Our target was a DUF6285 domain-containing protein from Azospirillaceae, possibly just one domain of it. The site was a mostly helical surface, with leucines and other nonpolar side chains bordered by charged and polar ones.

The target sequence: MTPELPDAGNLLETALNSLRTDLLPYLPDHARYTGLMVANALSIALRDLRAEPARAEMEAAMTRLIGRNDATTLCRAIQAGRFDAPDHDSALRLNLLLITKARLSINNPKALG

The starting design, a 63-residue minibinder: VARLPDSVLDSIAAETFAGSEEPLSASEMTPRAREILEELVREIFGDDPEVIERKRRELERAF

In silico complex, binder last:
Amino acid sequence: MTPELPDAGNLLETALNSLRTDLLPYLPDHARYTGLMVANALSIALRDLRAEPARAEMEAAMTRLIGRNDATTLCRAIQAGRFDAPDHDSALRLNLLLITKARLSINNPKALG
Amino acid sequence: VARLPDSVLDSIAAETFAGSEEPLSASEMTPRAREILEELVREIFGDDPEVIERKRRELERAF
């Protein structure tokens, strides 16, 4: 089995961990602030990189249910009973799970863990 | 399994439908929609009522 190219998020995480573990403790005082700023920048980039797939997943799931990315329309459709038939049950169940996990991963990641 | 409290369903629905002008509430859910949201809660938060209640509080900002 041939490994695929490394995930950019995994590379950033590895770089951040290496910086914090192997470099920051050994920086002279005059470089320490710069090292912390680099670590913070890597943290922000990692967070942003990983949030984009979650937003895309949420948007795709919503589009599969109602043809557009619109929470108000989805709420209206559910309230109107449009997904109550048994043949719609699996699609609603799957896509609501995807939407909810994506929103939590962005807004309240502790709720996932 | 036991039914989940309406407050749990209200909190998860507020997250799922964040940004909606017409939020879905537990009192307005059809029985099938409620069942599906209860399964979502158990899939994401697990089956322990104490854990579920703690996670619900984490979703709310006001006391």

Nothing here was measured in a laboratory; all structures and binding effects were predicted by computation.

The binder met the site with three helices and the long loop between the first two. Each trial altered the best design so far, which we'll call the working design.

## Trial 1: S20G/L40R

The S20G/L40R variant's predicted grip on the target was far looser than before. It could not be placed reliably, so its contacts were unknown. Previously, S20 in the binder's loop had rested on target A71, and L40 in helix 2 on target L96 and L97. A charge among those leucines was plausibly costly, though glycine might also have loosened the loop.

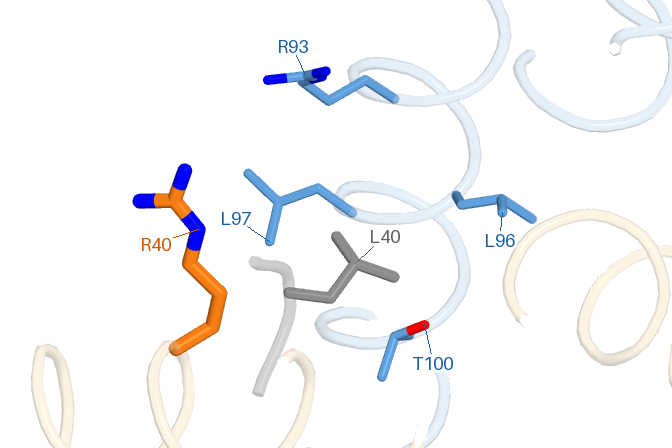
L40R, overlaid on the earlier pose, with the old side chain gray, the new one orange, and target R93, L96, L97 and T100 blue. Only one of the repeated predictions is pictured each time, with dashes for its possible hydrogen bonds; the text counts only contacts that most of the models share.

## Trial 2: I12V/I36V/F45Y

The I12V/I36V/F45Y variant was expected to bind more weakly than the working design. In helix 1, the shorter V12 almost lost touch with target T100. In helix 2, V36 still met target L92 and R93, and Y45 still met A111. Trimming two isoleucines may have thinned the packing, but the tyrosine could also have contributed.

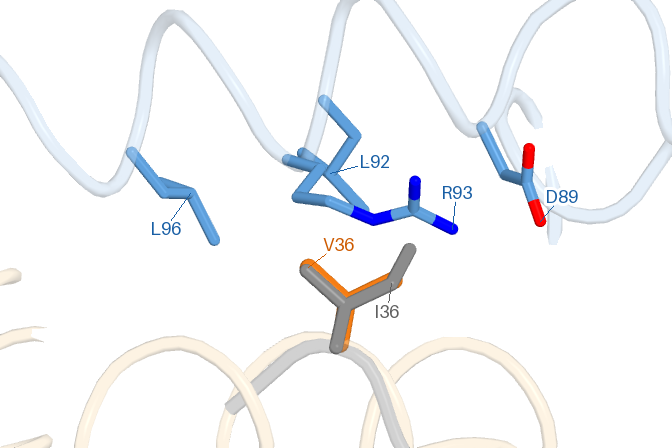
I36V beside target D89, L92, R93 and L96.

## Trial 3: E15L/K55R

Incorporating E15L/K55R did not appreciably alter predicted affinity. In helix 1, leucine kept the packing on target R103 and L104 but gave up hydrogen bonds to N107 and N108. In helix 3, arginine stayed against target A111 but lost the bond to K110's backbone. Those bonds seemed dispensable or compensated for, and the starting design stayed.

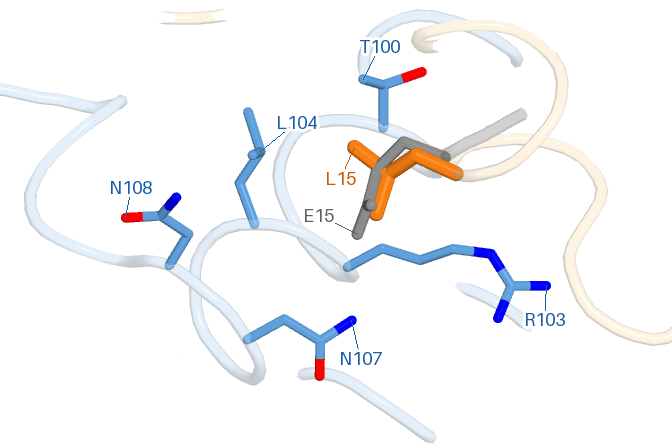
E15L with target R103, L104, N107 and N108.

## Trial 4: S20A

The computed effect of S20A on binding was an improvement. In the long loop, serine had touched target A71, while alanine reached T72 too. Removing the hydroxyl probably suited this close approach, even though binder E15 lost a hydrogen bond to target N107 and binder E22 its salt bridge to target R76. S20A entered the working design.

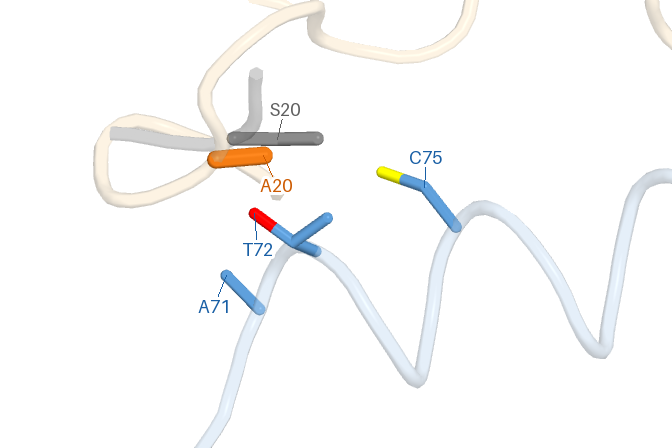
S20A near target A71, T72 and C75.

## Trial 5: E15Y/L40V

The E15Y/L40V variant, built from that working design, was predicted to be the stronger binder. Glutamate had packed on target L104 and hydrogen-bonded to N108; tyrosine spread across R103, L104, N107 and N108. V40 let go of target T100 but kept L96 and L97. The broad ring offered a likely explanation, though neither change was tested alone. Both were carried forward.

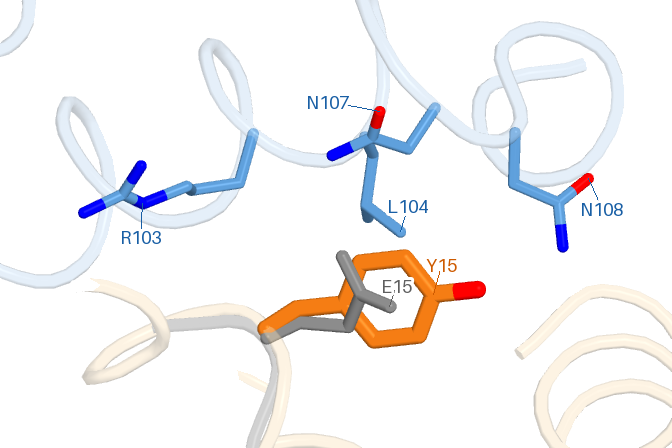
E15Y beside target R103, L104, N107 and N108.

## Trial 6: Y15H/G19T/I44W

The Y15H/G19T/I44W variant's modelled grip was much looser. Of the target residues tyrosine had covered, histidine packed only on L104. T19 remained marginal in the loop, while W44 in helix 2 added target L112 to isoleucine's contacts. Lost ring coverage, a constrained loop or crowding by tryptophan could each have been responsible.

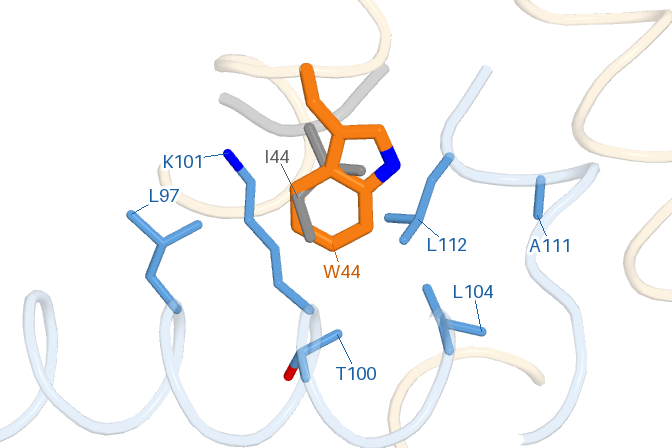
I44W among target L97, T100, K101, L104 and L112.

## Trial 7: G19N/A20L/E43N

The G19N/A20L/E43N variant was expected to bind far more weakly than the working design. N19 found no lasting partner, and N43 kept glutamate's contact with target L97. L20 extended beyond target A71 to T72 and C75, but binder E21 lost its backbone hydrogen bond to T72. Larger side chains may have displaced this closely fitting loop.

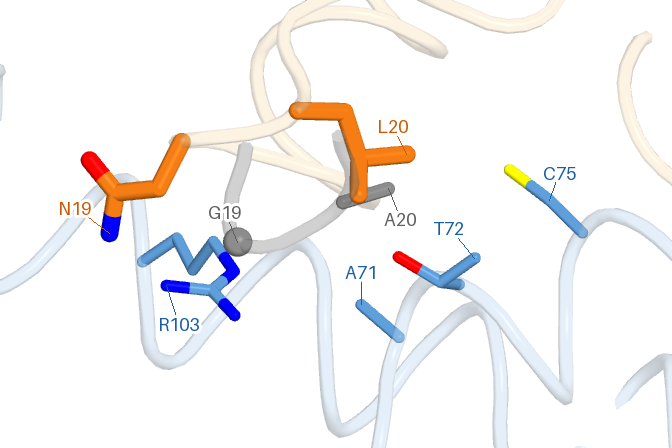
A20L and G19N with target A71, T72, C75 and R103.

## Trial 8: A2P/E43I/I44L

Incorporating A2P/E43I/I44L boosted predicted affinity. Binder position 2 stayed out of the interface. In helix 2, I43 added target R93 to the existing L97 contact, and binder V40 reached R93 too. L44 retained target L97, T100 and K101 but released L104. Nonpolar packing along the arginine's carbon chain may have helped, although no change was isolated. All three joined the working design.

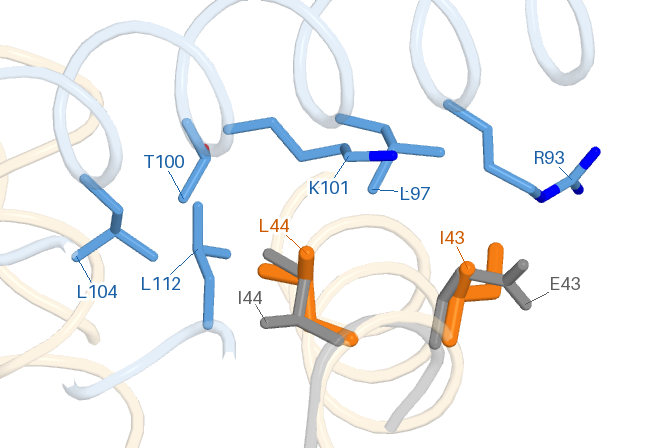
I44L and E43I near target R93, L97, T100, K101 and L104.

## Trial 9: T30L

The computed effect of T30L on binding was a large reduction. Just before helix 2, threonine had packed against target D84 and hydrogen-bonded to it. Leucine lost both interactions and leaned on target Q79 instead. This lone change suggested that a small hydroxyl-bearing residue suited the aspartate far better than a bulky hydrocarbon did.

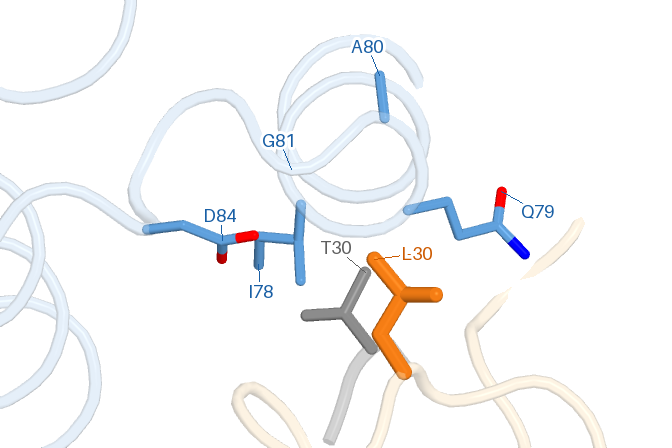
T30L beside target I78, Q79 and D84.

## Trial 10: E22I

Built from the working design, the E22I variant was predicted to be neither stronger nor weaker. Both side chains merely grazed target C75 from the loop, which probably explained why removing the charge mattered so little. The change was not kept.

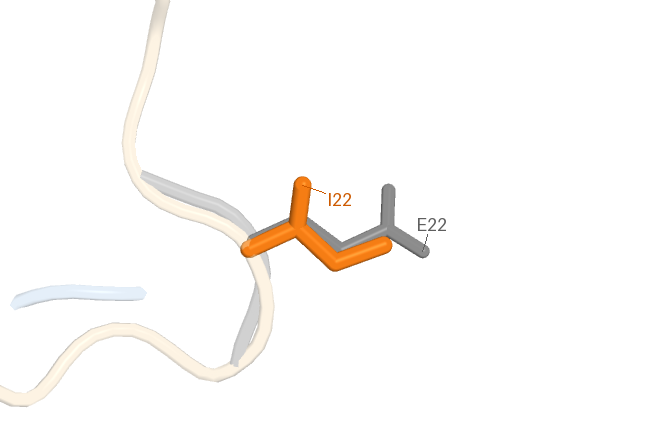
E22I, with no target residue near enough to show.

## Trial 11: L59H

The L59H variant's predicted grip was looser than before. In helix 3, leucine had brushed target L104, N108 and A111. Histidine settled on N108, but binder E58 and A62 lost their contacts with that residue, and binder I12 left target T100. The new contact apparently came at the expense of existing ones.

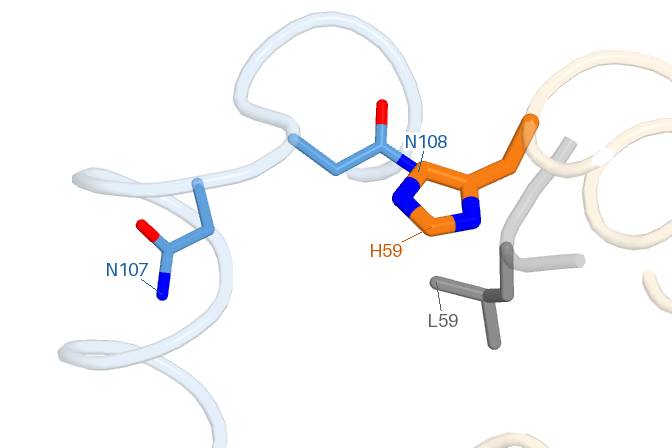
L59H near target N107 and N108, with the old binder overlaid on the new pose.

## Trial 12: F17L/E28M/M29A

The F17L/E28M/M29A variant was expected to bind much more weakly. At the end of helix 1, F17 had covered target L74, C75 and I78; leucine no longer reached I78. In the loop, A29 lost methionine's faint contact with that same residue, while position 28 still only skimmed target Q79. Uncovering this nonpolar patch was a plausible cause.

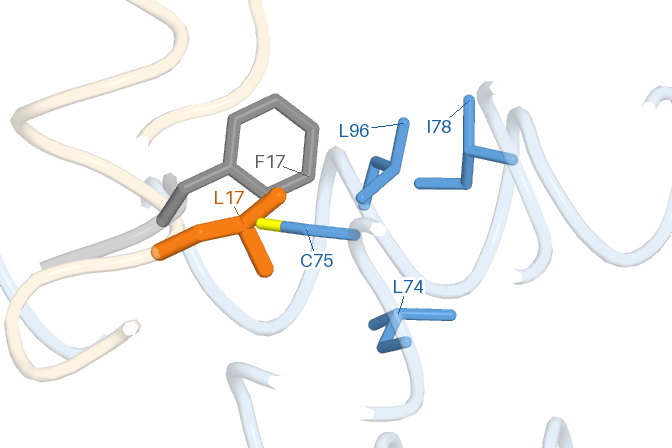
F17L with target L74, C75, I78 and L96.

## Trial 13: A62I

Incorporating A62I left predicted affinity essentially unchanged. Near the binder's C terminus, alanine had touched target N108, whereas isoleucine had no consistent partner. Binder F17 meanwhile picked up target L96. The terminal contact seemed minor or easily offset, and alanine stayed.

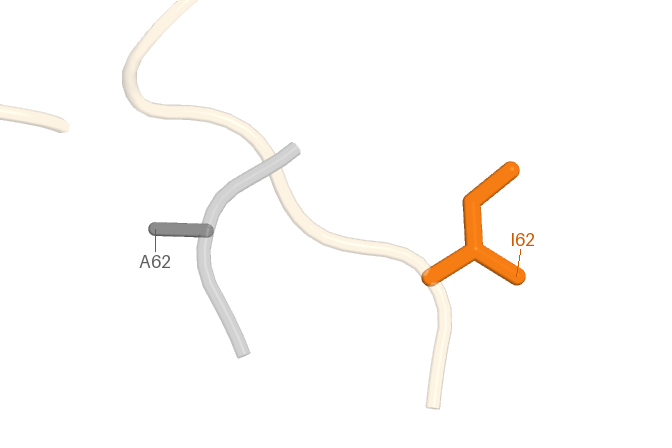
A62I, with the old binder overlaid on the new pose and no target residue close enough to show.

## Trial 14: F17E/I43T

The modelled effect of F17E/I43T on binding was a steep reduction. E17 kept target C75 but lost L74 and I78, while T43 kept target L97 but lost R93. Placing a carboxylate against a nonpolar patch was probably expensive, although reduced packing along helix 2 could have shared the blame.

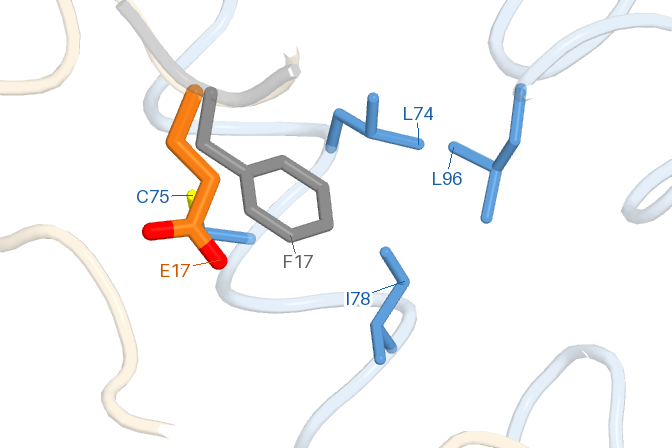
F17E beside target L74, C75, I78 and L96.

## Trial 15: A20S/E21Q/E39D

The A20S/E21Q/E39D variant was predicted to be neither stronger nor weaker than the working design it came from, and was not kept. S20 still touched target A71, Q21 preserved the backbone bond to target T72, and D39 in helix 2 preserved the salt bridge to target R93. The contacts did not explain why undoing S20A carried no net cost here.

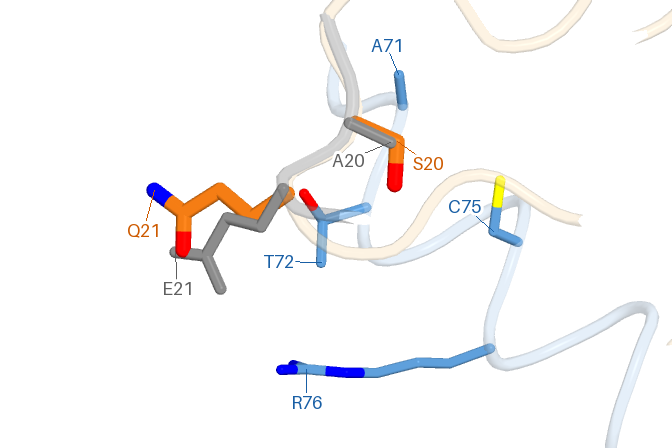
A20S and E21Q near target A71, T72, C75 and R76.

## Trial 16: F17Y

The F17Y variant's computed grip was no tighter or looser than before. Tyrosine covered target L74, C75 and I78 just as phenylalanine had, suggesting that the patch accepted a hydroxyl as long as the aromatic ring remained. The working design kept F17.

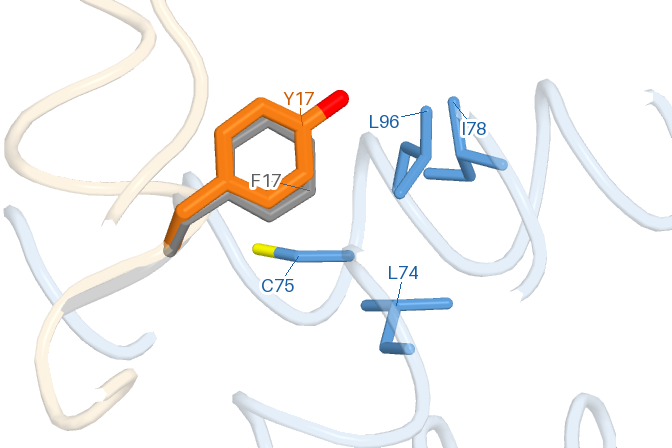
F17Y with target L74, C75, I78 and L96.

## Trial 17: Y15T/T30V

The Y15T/T30V variant was expected to bind far more weakly. T15 held target L104 but lost R103 and N108. V30, similar in shape to threonine but lacking its hydroxyl, lost target D84, and the binder shifted on the site. Two separate anchors had probably weakened together, so neither could take the whole blame.

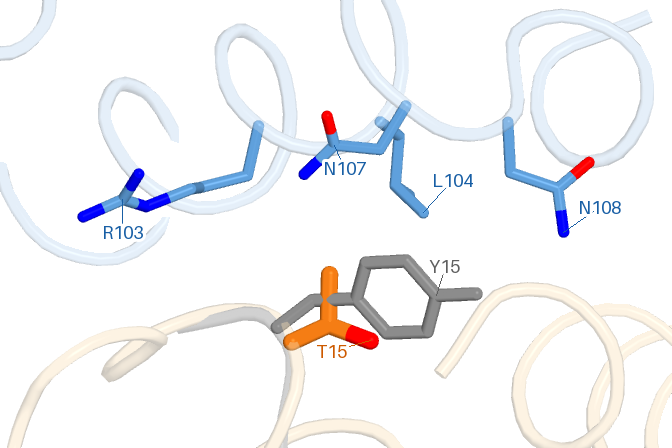
Y15T beside target R103, L104, N107 and N108.

## Trial 18: L24V/F45N/E58N

Incorporating L24V/F45N/E58N sharply reduced predicted affinity. In the loop, V24 kept target C75 and Q79 but lost I78. N45 lost phenylalanine's light contacts with target L104 and A111, and N58 in helix 3 lost the backbone bond to target N108. These losses may have added up, or replacing F45 may have disturbed the binder's own packing.

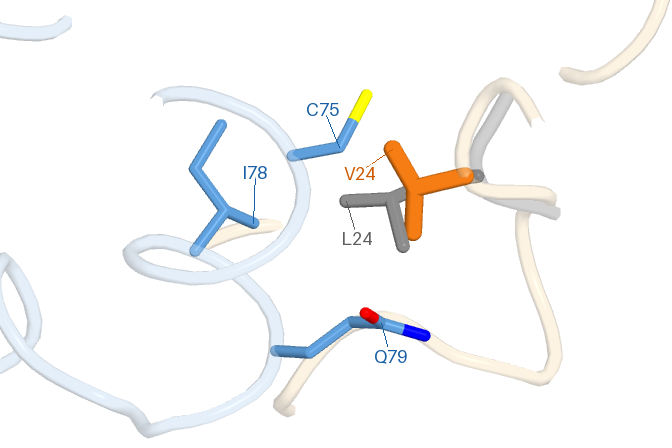
L24V near target C75, I78 and Q79.

## Trial 19: L24N/E28D

The computed effect of L24N/E28D on binding was neutral, and the changes were not kept. N24 gave up leucine's packing on target I78 but hydrogen-bonded to Q79 and the backbone of C75. D28 met target Q79 more fully than glutamate had, and binder M29 covered I78. These new interactions plausibly made up for the missing leucine.

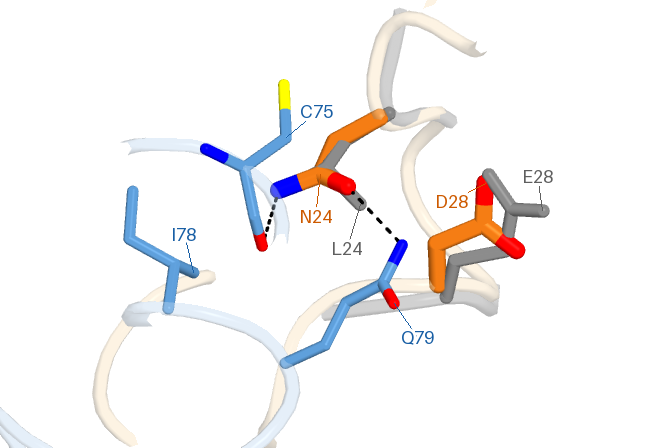
L24N and E28D with target C75, I78 and Q79.

## The final design

The best design came from trial 8. It carried A2P/E15Y/S20A/L40V/E43I/I44L and was predicted to bind far more strongly than the starting design, with a confidently modelled interface.

Its sequence: VPRLPDSVLDSIAAYTFAGAEEPLSASEMTPRAREILEEVVRILFGDDPEVIERKRRELERAF

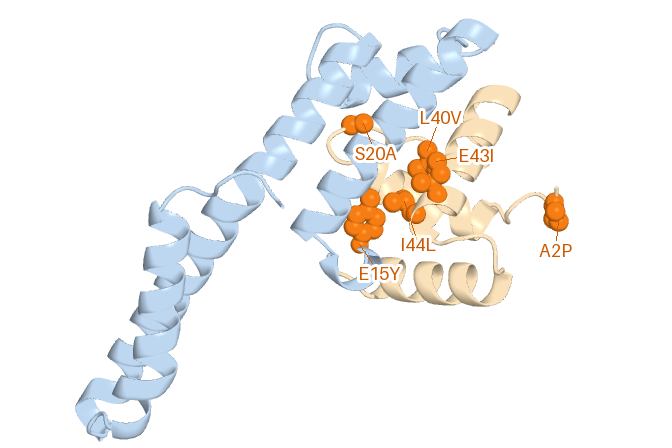
The final complex, with the target pale blue, the binder pale orange and side chains that differ from the start as orange spheres.

So what did this target want from a binder? In helix 1, the predictions favored aromatic rings: tyrosine at 15 across target R103, L104 and N108, and phenylalanine or tyrosine at 17 over target L74, C75 and I78. In the loop, they favored a small residue at 20, preferably alanine, and threonine at 30 to hydrogen-bond with target D84. Binder position 24 accepted leucine or, alongside D28, a hydrogen-bonding asparagine.

Along helix 2, they favored aliphatic side chains at 36, 40, 43 and 44 against the target helix spanning L92 to K101, with an acid at 39 paired to target R93. Much of that evidence came from combined changes.

The predictions argued most directly against leucine at binder position 30 and histidine at 59. Less directly, they warned against charge at 17 or 40, bulk at 19 and 20, tryptophan at 44, and small polar replacements for the rings at 15 and 45.